The target is the excreted virulence factor EspC (type VII ESX, diderm) from Microbacterium.

Target sequence: MVIKMQRFLEMDLETAETQVDLVVEAYDSVVSSRKTLGELADGQTASLWTADGKSVALATALTTRYTAALKWLDAIEANLKAAAENISLAIKETTQLNESQKDGYYAQLETILGTGSVEA

Starting minibinder sequence: MTKEEILKERDEIDEEMKKDMEEMKKKGTPLSYLFGQIAFFKIQELIMKALQGDPSALEKAKKKKEKFKEAIKN

Here is the predicted structure of the unmutated complex.
Amino acid sequence: MVIKMQRFLEMDLETAETQVDLVVEAYDSVVSSRKTLGELADGQTASLWTADGKSVALATALTTRYTAALKWLDAIEANLKAAAENISLAIKETTQLNESQKDGYYAQLETILGTGSVEA
Amino acid sequence: MTKEEILKERDEIDEEMKKDMEEMKKKGTPLSYLFGQIAFFKIQELIMKALQGDPSALEKAKKKKEKFKEAIKN
């Protein structure tokens, strides 16, 4: 269970570390998932499919799931980016972190927000 | 384990987690819902690996599902 952020009170160091760590882990998971989807798509070969009705039904089910997974990954990434933006704003407003600490968190969040990485 | 059996397990996992995710969404914690979405997506990846011939991937998917169920109880 996630306790409501202390947006009525200043974000403290423990909350900042926890939220940034969680969002960065989520981002790494999204990056890993994009790679995995590419590998799974490349791993589909003619040997997985035959012209019988069972193999055609399986191929259709996998194609549908793959398409849904790609759309869902896009939605997850959008939600993740929104979360990173909200955390960045909370870090800006707090007085419990010095500039060096804030800059460290901004650098981690920039990876998610796309200014520090190559986007496809 | 046949591909049909794997797809049946997938459908059971999908239905169970869809209900759990709706409950999590109602609890009003956006960040925990995001982690739920990621957990569900990772389970789907494992099921796809199982369908492509990785015999251990389905058990990993079931274990992740059980971990998710334990997490939302708290």

Every structure and effect described here was computed by predicting and assessing the complex, and none was measured.

## Candidate 1: I38R

Ile38, on the binder's second helix, rested against the target's Ala26 and Ile76. With arginine in its place, the candidate came out behind the starting design in the prediction. It could not be placed reliably on the target, so there were no new contacts to inspect. A long, charged side chain was probably a poor match for this nonpolar patch. The starting design remained the incumbent, the best design so far.

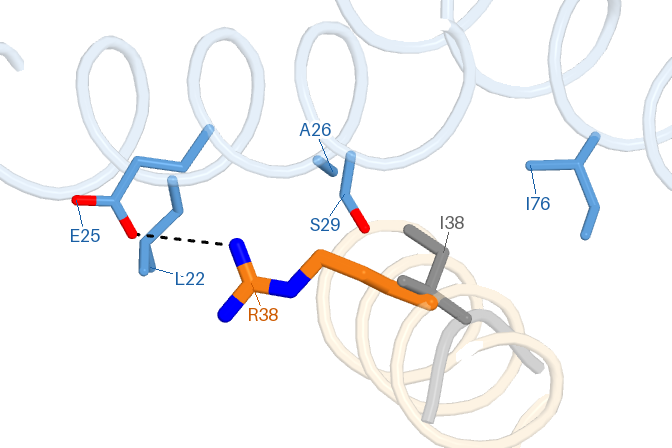
The I38R substitution, with the old side chain in gray, the new one in orange, and target residues including Ala26 and Ile76 in blue. Only one of the repeated predictions is pictured each time, with dashes for its possible hydrogen bonds; a bond that most other predictions lack is treated as absent in the text.

## Candidate 2: D14L/T29V

Asp14, on the binder's first helix, formed a salt bridge with target Arg65, while the binder's loop residue Thr29 had no consistent partner. The double substitution was expected to be a weaker binder, and its position on the target was uncertain. Leucine cannot pair with arginine's charge, which offers a plausible cause, although neither substitution was tested alone.

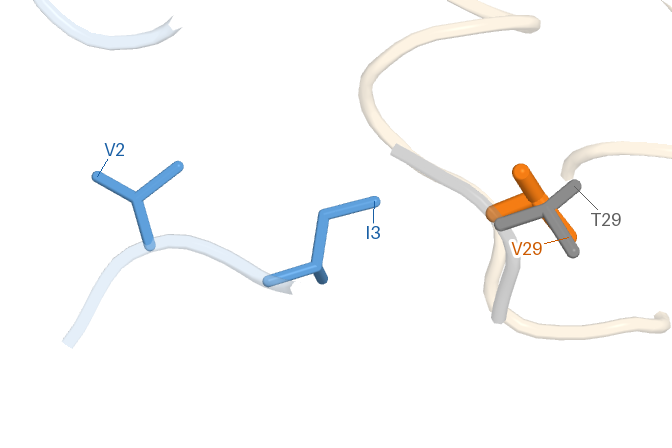
The T29V substitution, shown with target Val2 and Ile3.

## Candidate 3: L31F/Q44A

On the binder's second helix, Leu31 grazed the target's Gln19, Leu22 and Val23, and Gln44 hydrogen-bonded to target Arg65. The modelled interface held about level. The new phenylalanine leaned on target Gln19, the alanine only brushed target Trp72, and binder Met48 lost contact with target Arg65. Either the hydrogen bond mattered little or the larger ring made up for it.

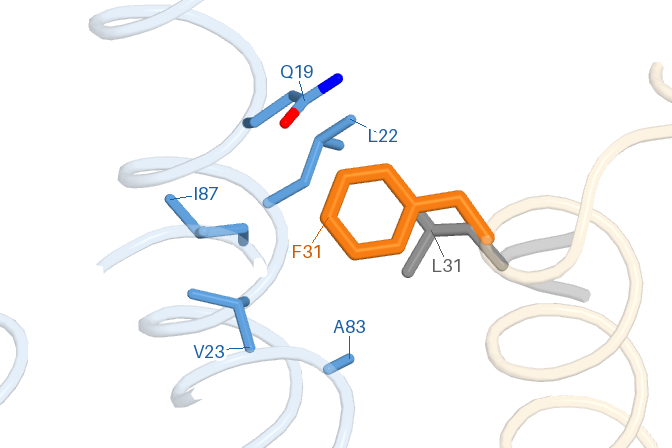
The L31F substitution near target Gln19, Leu22 and Val23.

## Candidate 4: F35Y/Q52Y

Binder Phe35 lightly touched target Leu22 and Ala26. Farther along the second helix, Gln52 lay against target Leu40 and hydrogen-bonded to its backbone. Changing both to tyrosine left the prediction essentially unchanged. Tyr35 met target Leu22 and hydrogen-bonded to target Glu25, while Tyr52 contacted target Leu40 and Gln44, hydrogen-bonding to the latter. The salt bridge from binder Glu4 to target Lys54 disappeared. The new hydrogen bonds may have done little more than replace bonds to water.

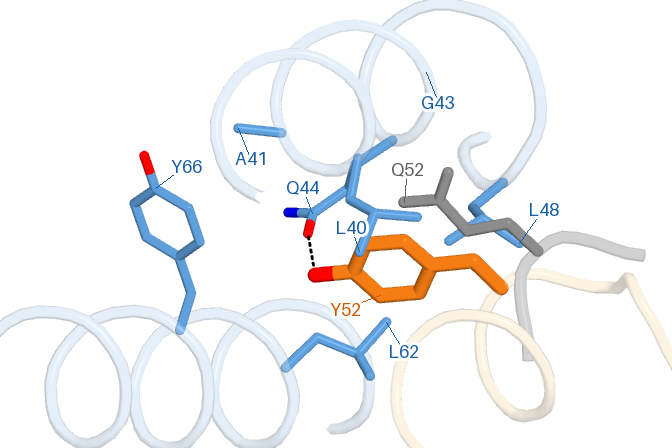
The Q52Y substitution with target residues including Leu40, Gln44 and Tyr66.

## Candidate 5: K42Q

Binder Lys42, on the second helix, lay along target Ser29 and hydrogen-bonded to its backbone, as well as to target Ser32 and Ser33. The glutamine candidate was predicted to bind about as well as the incumbent. Gln42 only skimmed target Ser29 and Ser33, and binder Glu4 picked up a contact with target Leu58. The lysine's hydrogen bonds apparently contributed less than their appearance suggested.

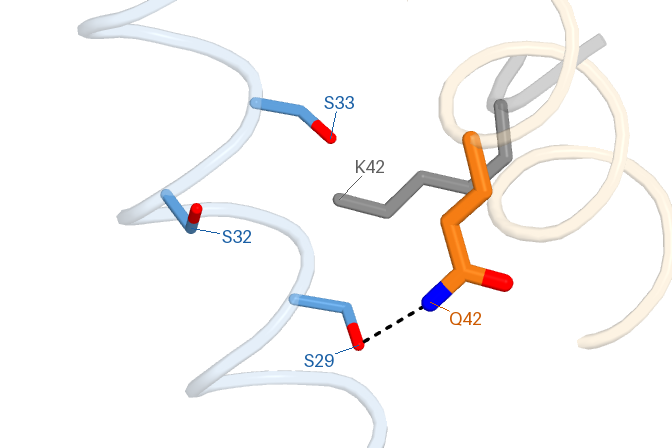
The K42Q substitution beside target Ser29, Ser32 and Ser33.

## Candidate 6: E4T/M21Q

Both substitutions fell on the binder's first helix, where Glu4 made a salt bridge with target Lys54 and Met21 just reached target Trp72. The candidate came out neither ahead nor behind in the prediction. Thr4 found no lasting partner, and Gln21 kept a similarly faint contact with the tryptophan. This suggested that the salt bridge was dispensable.

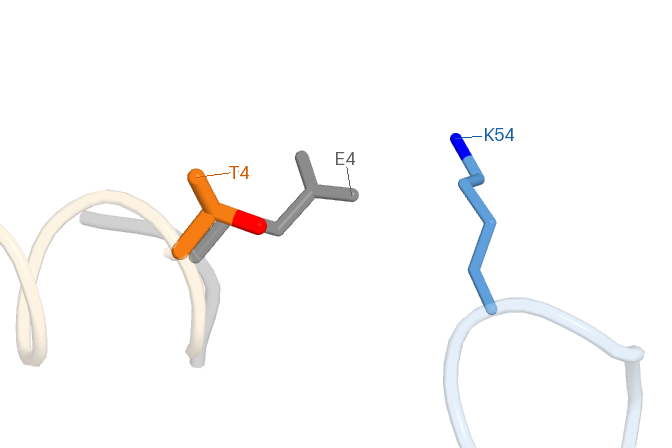
The E4T substitution, shown with target Lys54.

## Candidate 7: Q52Y

Here tyrosine alone replaced binder Gln52, which had touched target Leu40 and bonded to its backbone. Again the modelled interface was about as good as the incumbent's. The ring reached target Leu40, Gln44 and Leu62 and hydrogen-bonded to that glutamine, while binder Met48 lost contact with target Leu40. Gains and losses may have balanced. The result also made it unlikely that F35Y had masked a benefit in candidate 4.

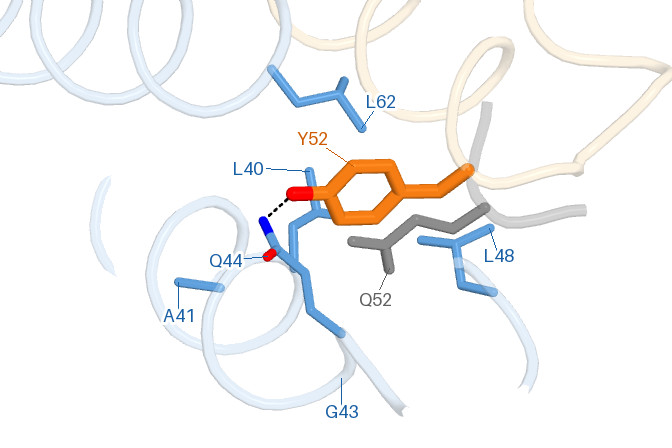
The Q52Y substitution among target Leu40, Gln44 and Leu62.

## Candidate 8: L34F

Leu34, early in the binder's second helix, sat against target Asn79 and Leu80. With phenylalanine there, the modelled interface deteriorated. No dependable arrangement of the complex emerged, so the reason can only be inferred. Both side chains are hydrophobic, which points to shape: the space that held a leucine may have been too tight for a rigid ring.

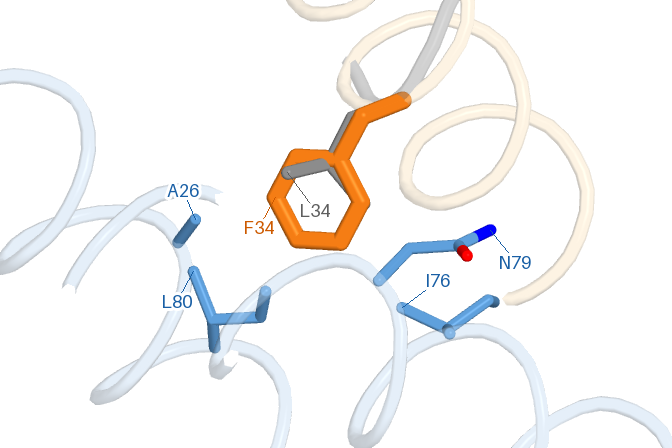
The L34F variant laid onto the earlier design's pose, with target Ala26, Ile76, Asn79 and Leu80.

## Candidate 9: Q52L

Leucine replaced binder Gln52, removing the amide that had bonded to the backbone of target Leu40. Predicted binding stayed much the same. Leu52 made only glancing contact with the target's Leu40 and Leu48, and binder Glu4 lost its salt bridge to target Lys54. The backbone hydrogen bond therefore seemed inessential.

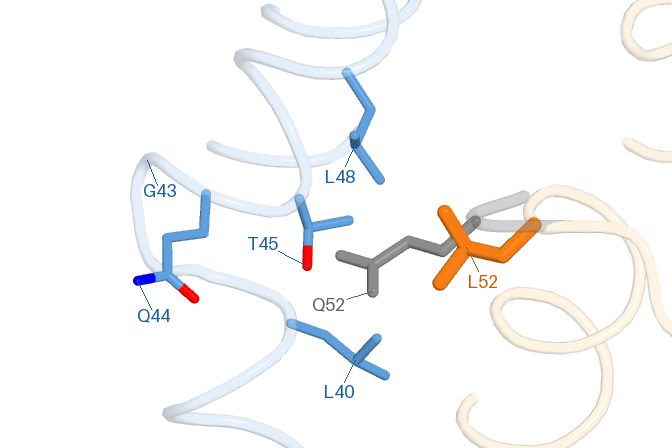
The Q52L substitution near target Leu40, Gln44 and Leu48.

## Candidate 10: Q52M

Binder Gln52, the neighbour of target Leu40, next became methionine, a flexible nonpolar residue of similar length. This candidate roughly tied with the incumbent in the prediction. Met52 settled against target Leu40 and Gln44, while binder Lys42 no longer lay closely along target Ser29. With amide, aromatic and aliphatic side chains all faring alike, position 52 appeared permissive.

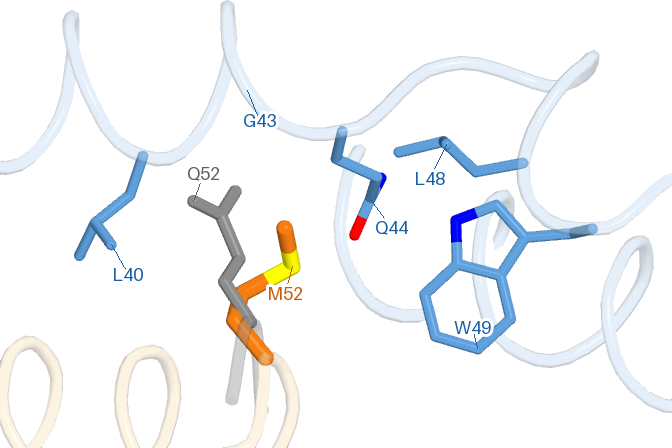
The Q52M substitution with target residues including Leu40 and Gln44.

## Candidate 11: E4K

This substitution reversed the charge of binder Glu4, the salt-bridge partner of target Lys54. It made no appreciable difference to expected binding. Lys4 had no persistent contact with the target, and binder Gln44 and Met48 both lost their contacts with target Arg65. As with threonine, the likely explanation was that the original ion pair added little, as is common when charges are well solvated. The starting design was still the incumbent.

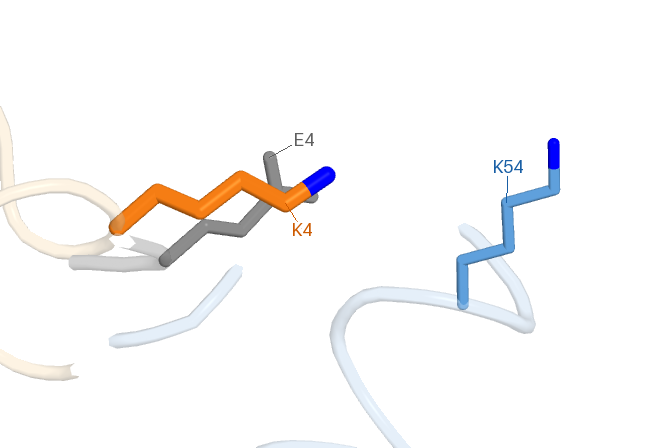
The E4K substitution, shown with target Lys54.

## Candidate 12: F41L

Phe41, in the middle of the binder's second helix, was surrounded by target Ser33, Ala69, Trp72 and Leu73. With leucine there, the candidate was expected to be a much stronger binder. Leu41 kept all those neighbours and added target Ile76. Nearby, binder Phe35 gained contact with target Glu25, binder Ile38 met target Ser29, and binder Gln37 formed a backbone hydrogen bond with target Trp72.

The ring had probably been too bulky for this site, and a smaller hydrophobic side chain let the helix seat more closely. This candidate became the incumbent, and F41L was carried forward.

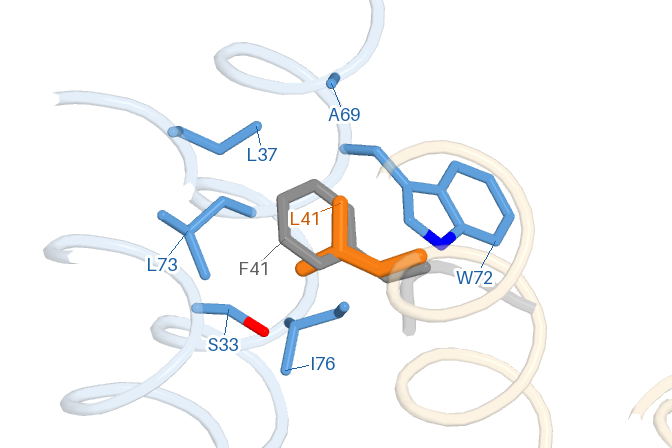
The F41L substitution among target Ser33, Ala69, Trp72, Leu73 and Ile76.

## Candidate 13: E45I

In the new incumbent, Glu45 on the binder's second helix hydrogen-bonded to target Ser33 and lay against that serine, Thr36 and Leu40. Isoleucine came out behind in the prediction. It contacted target Ser33, Thr36 and Leu37 but could not supply the hydrogen bond. Binder Met48 also reached target Leu37, yet binder Leu34 lost contact with target Ile76, and backbone hydrogen bonds with target Trp72 and Ser29 vanished. A polar side chain may suit this hydroxyl-bearing patch better and help hold the helix in position.

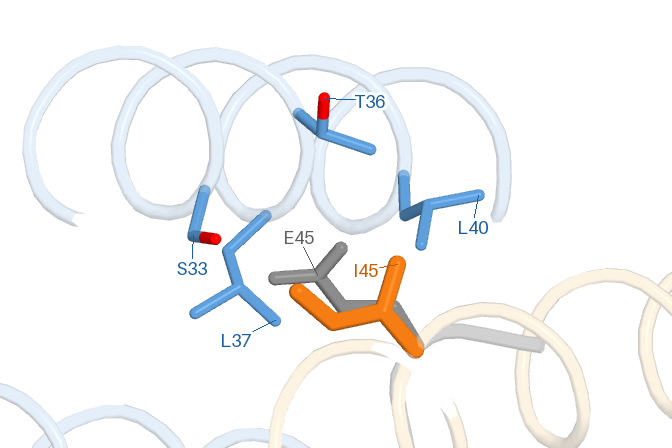
The E45I substitution beside target Ser33, Thr36, Leu37 and Leu40.

## Candidate 14: I38L/I47E

Binder Ile38 touched target Ala26, Ser29 and Ile76, whereas Ile47, on the same helix, had no regular partner. The modelled interface neither improved nor deteriorated appreciably. Leu38 kept the old contacts and added target Val30, and Glu47 formed a salt bridge with target Arg65. Among other shifts, binder Gln52 gained a hydrogen bond to target Tyr66, while binder Gln37 lost its bonds to target Trp72 and Asn79. These changes may have cancelled out, and the pair was not carried forward.

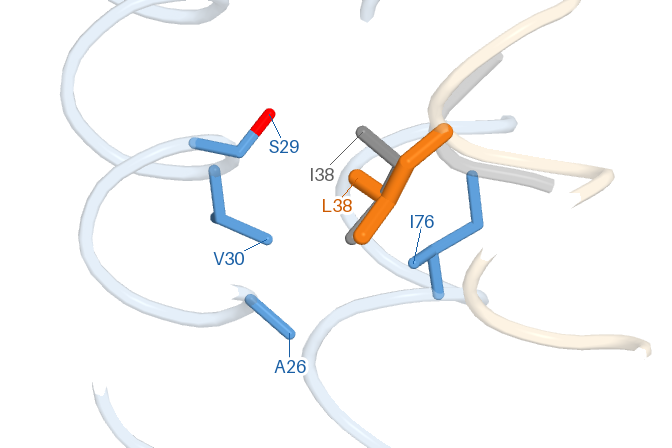
The I38L substitution with target Ala26, Ser29, Val30 and Ile76.

## Candidate 15: Q37E

Binder Gln37 rested on target Trp72 and Ile76, with a backbone hydrogen bond to the tryptophan and another hydrogen bond to target Asn79. The glutamate candidate was expected to be a weaker binder. Glu37 kept the packing and hydrogen-bonded to target Trp72, but the link to Asn79 was gone. Binder Leu41 also lost target Ser33, and binder Gln44 lost target Arg65. Glutamate has nearly glutamine's shape, so the likely costs were a charge beside nonpolar residues and the loss of a side-chain hydrogen-bond donor.

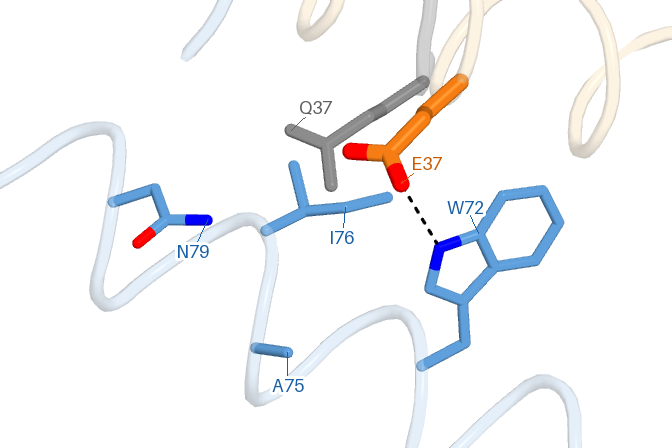
The Q37E substitution near target Trp72, Ala75, Ile76 and Asn79.

## Candidate 16: K42R/L51V

Binder Lys42 lay along target Ser29, bonding to its backbone and to target Ser33, and binder Leu51, late in the second helix, pressed against target Leu62. The modelled interface deteriorated sharply. Arg42 kept those hydrogen bonds and added target Ser32, but the shorter Val51 scarcely reached target Leu62. Binder Gln37 came away from target Trp72, and binder Phe35 from target Glu25. Lost hydrophobic contact, displacement by the bulkier arginine, or both could have been responsible.

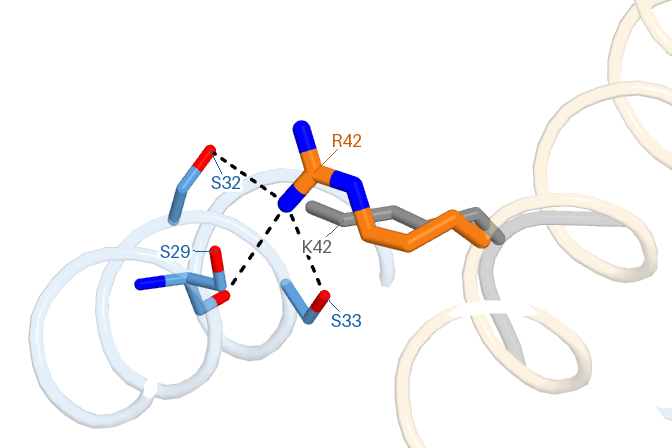
The K42R substitution beside target Ser29, Ser32 and Ser33.

## Candidate 17: R10A/I38L

Arg10, on the binder's first helix, lay against target Arg65, bringing like charges together. Binder Ile38 contacted target Ala26, Ser29 and Ile76. This candidate came out far ahead in the prediction and became the incumbent. Leu38 kept the same neighbours, and Ala10 only grazed target Arg65, which gained a salt bridge with binder Asp11 and a contact with binder Ile47.

Relief of charge repulsion is a plausible explanation, especially as candidate 14 had included I38L without a net gain. Neither substitution was tested alone, however, so their shares remained uncertain.

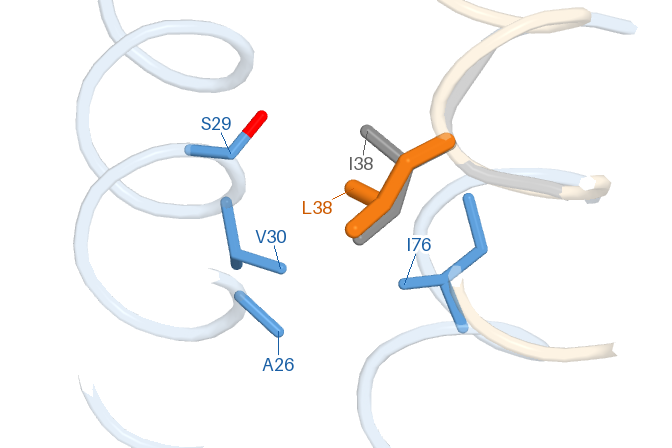
The I38L substitution among target Ala26, Ser29, Val30 and Ile76.

## What the target wants from a binder

The best design overall was R10A/I38L/F41L. Its interface was predicted with confidence, and it was expected to be a much stronger binder than the starting design.

Final sequence: MTKEEILKEADEIDEEMKKDMEEMKKKGTPLSYLFGQLAFLKIQELIMKALQGDPSALEKAKKKKEKFKEAIKN

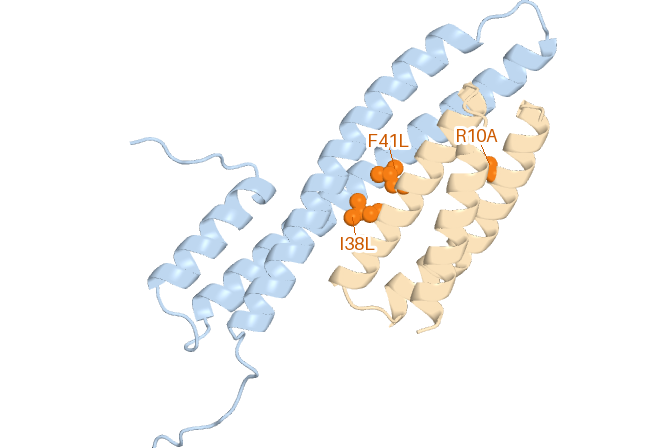
The final complex, with the target in pale blue, the binder in pale orange, and side chains that differ from the start as orange spheres.

The predictions favored a second helix that presents medium-sized aliphatic side chains to the target's helices. The clearest case was leucine at binder position 41, facing target Ala69, Trp72, Leu73 and Ile76. Leucine also suited position 34, and either leucine or isoleucine suited 38. Phenylalanine at 34 or 41 and arginine at 38 were disfavored. Binder Phe40, Met48 and Leu51 extended the nonpolar face, although none was varied alone.

Beside this core, the predictions preferred glutamine to glutamate at binder position 37, near target Trp72 and Asn79, and glutamate to isoleucine at 45, near target Ser33. Around target Arg65, the favored design offered acidic Asp11 and Asp14 from its first helix, with a small neutral residue at 10 in place of a positive charge.

Binder positions 4 and 52 tolerated every replacement tried, and 42 accepted glutamine, but the predictions weighed heavily against K42R/L51V. Overall, they favored a well-fitted core and compatible charges over extra contacts at the ends of the interface.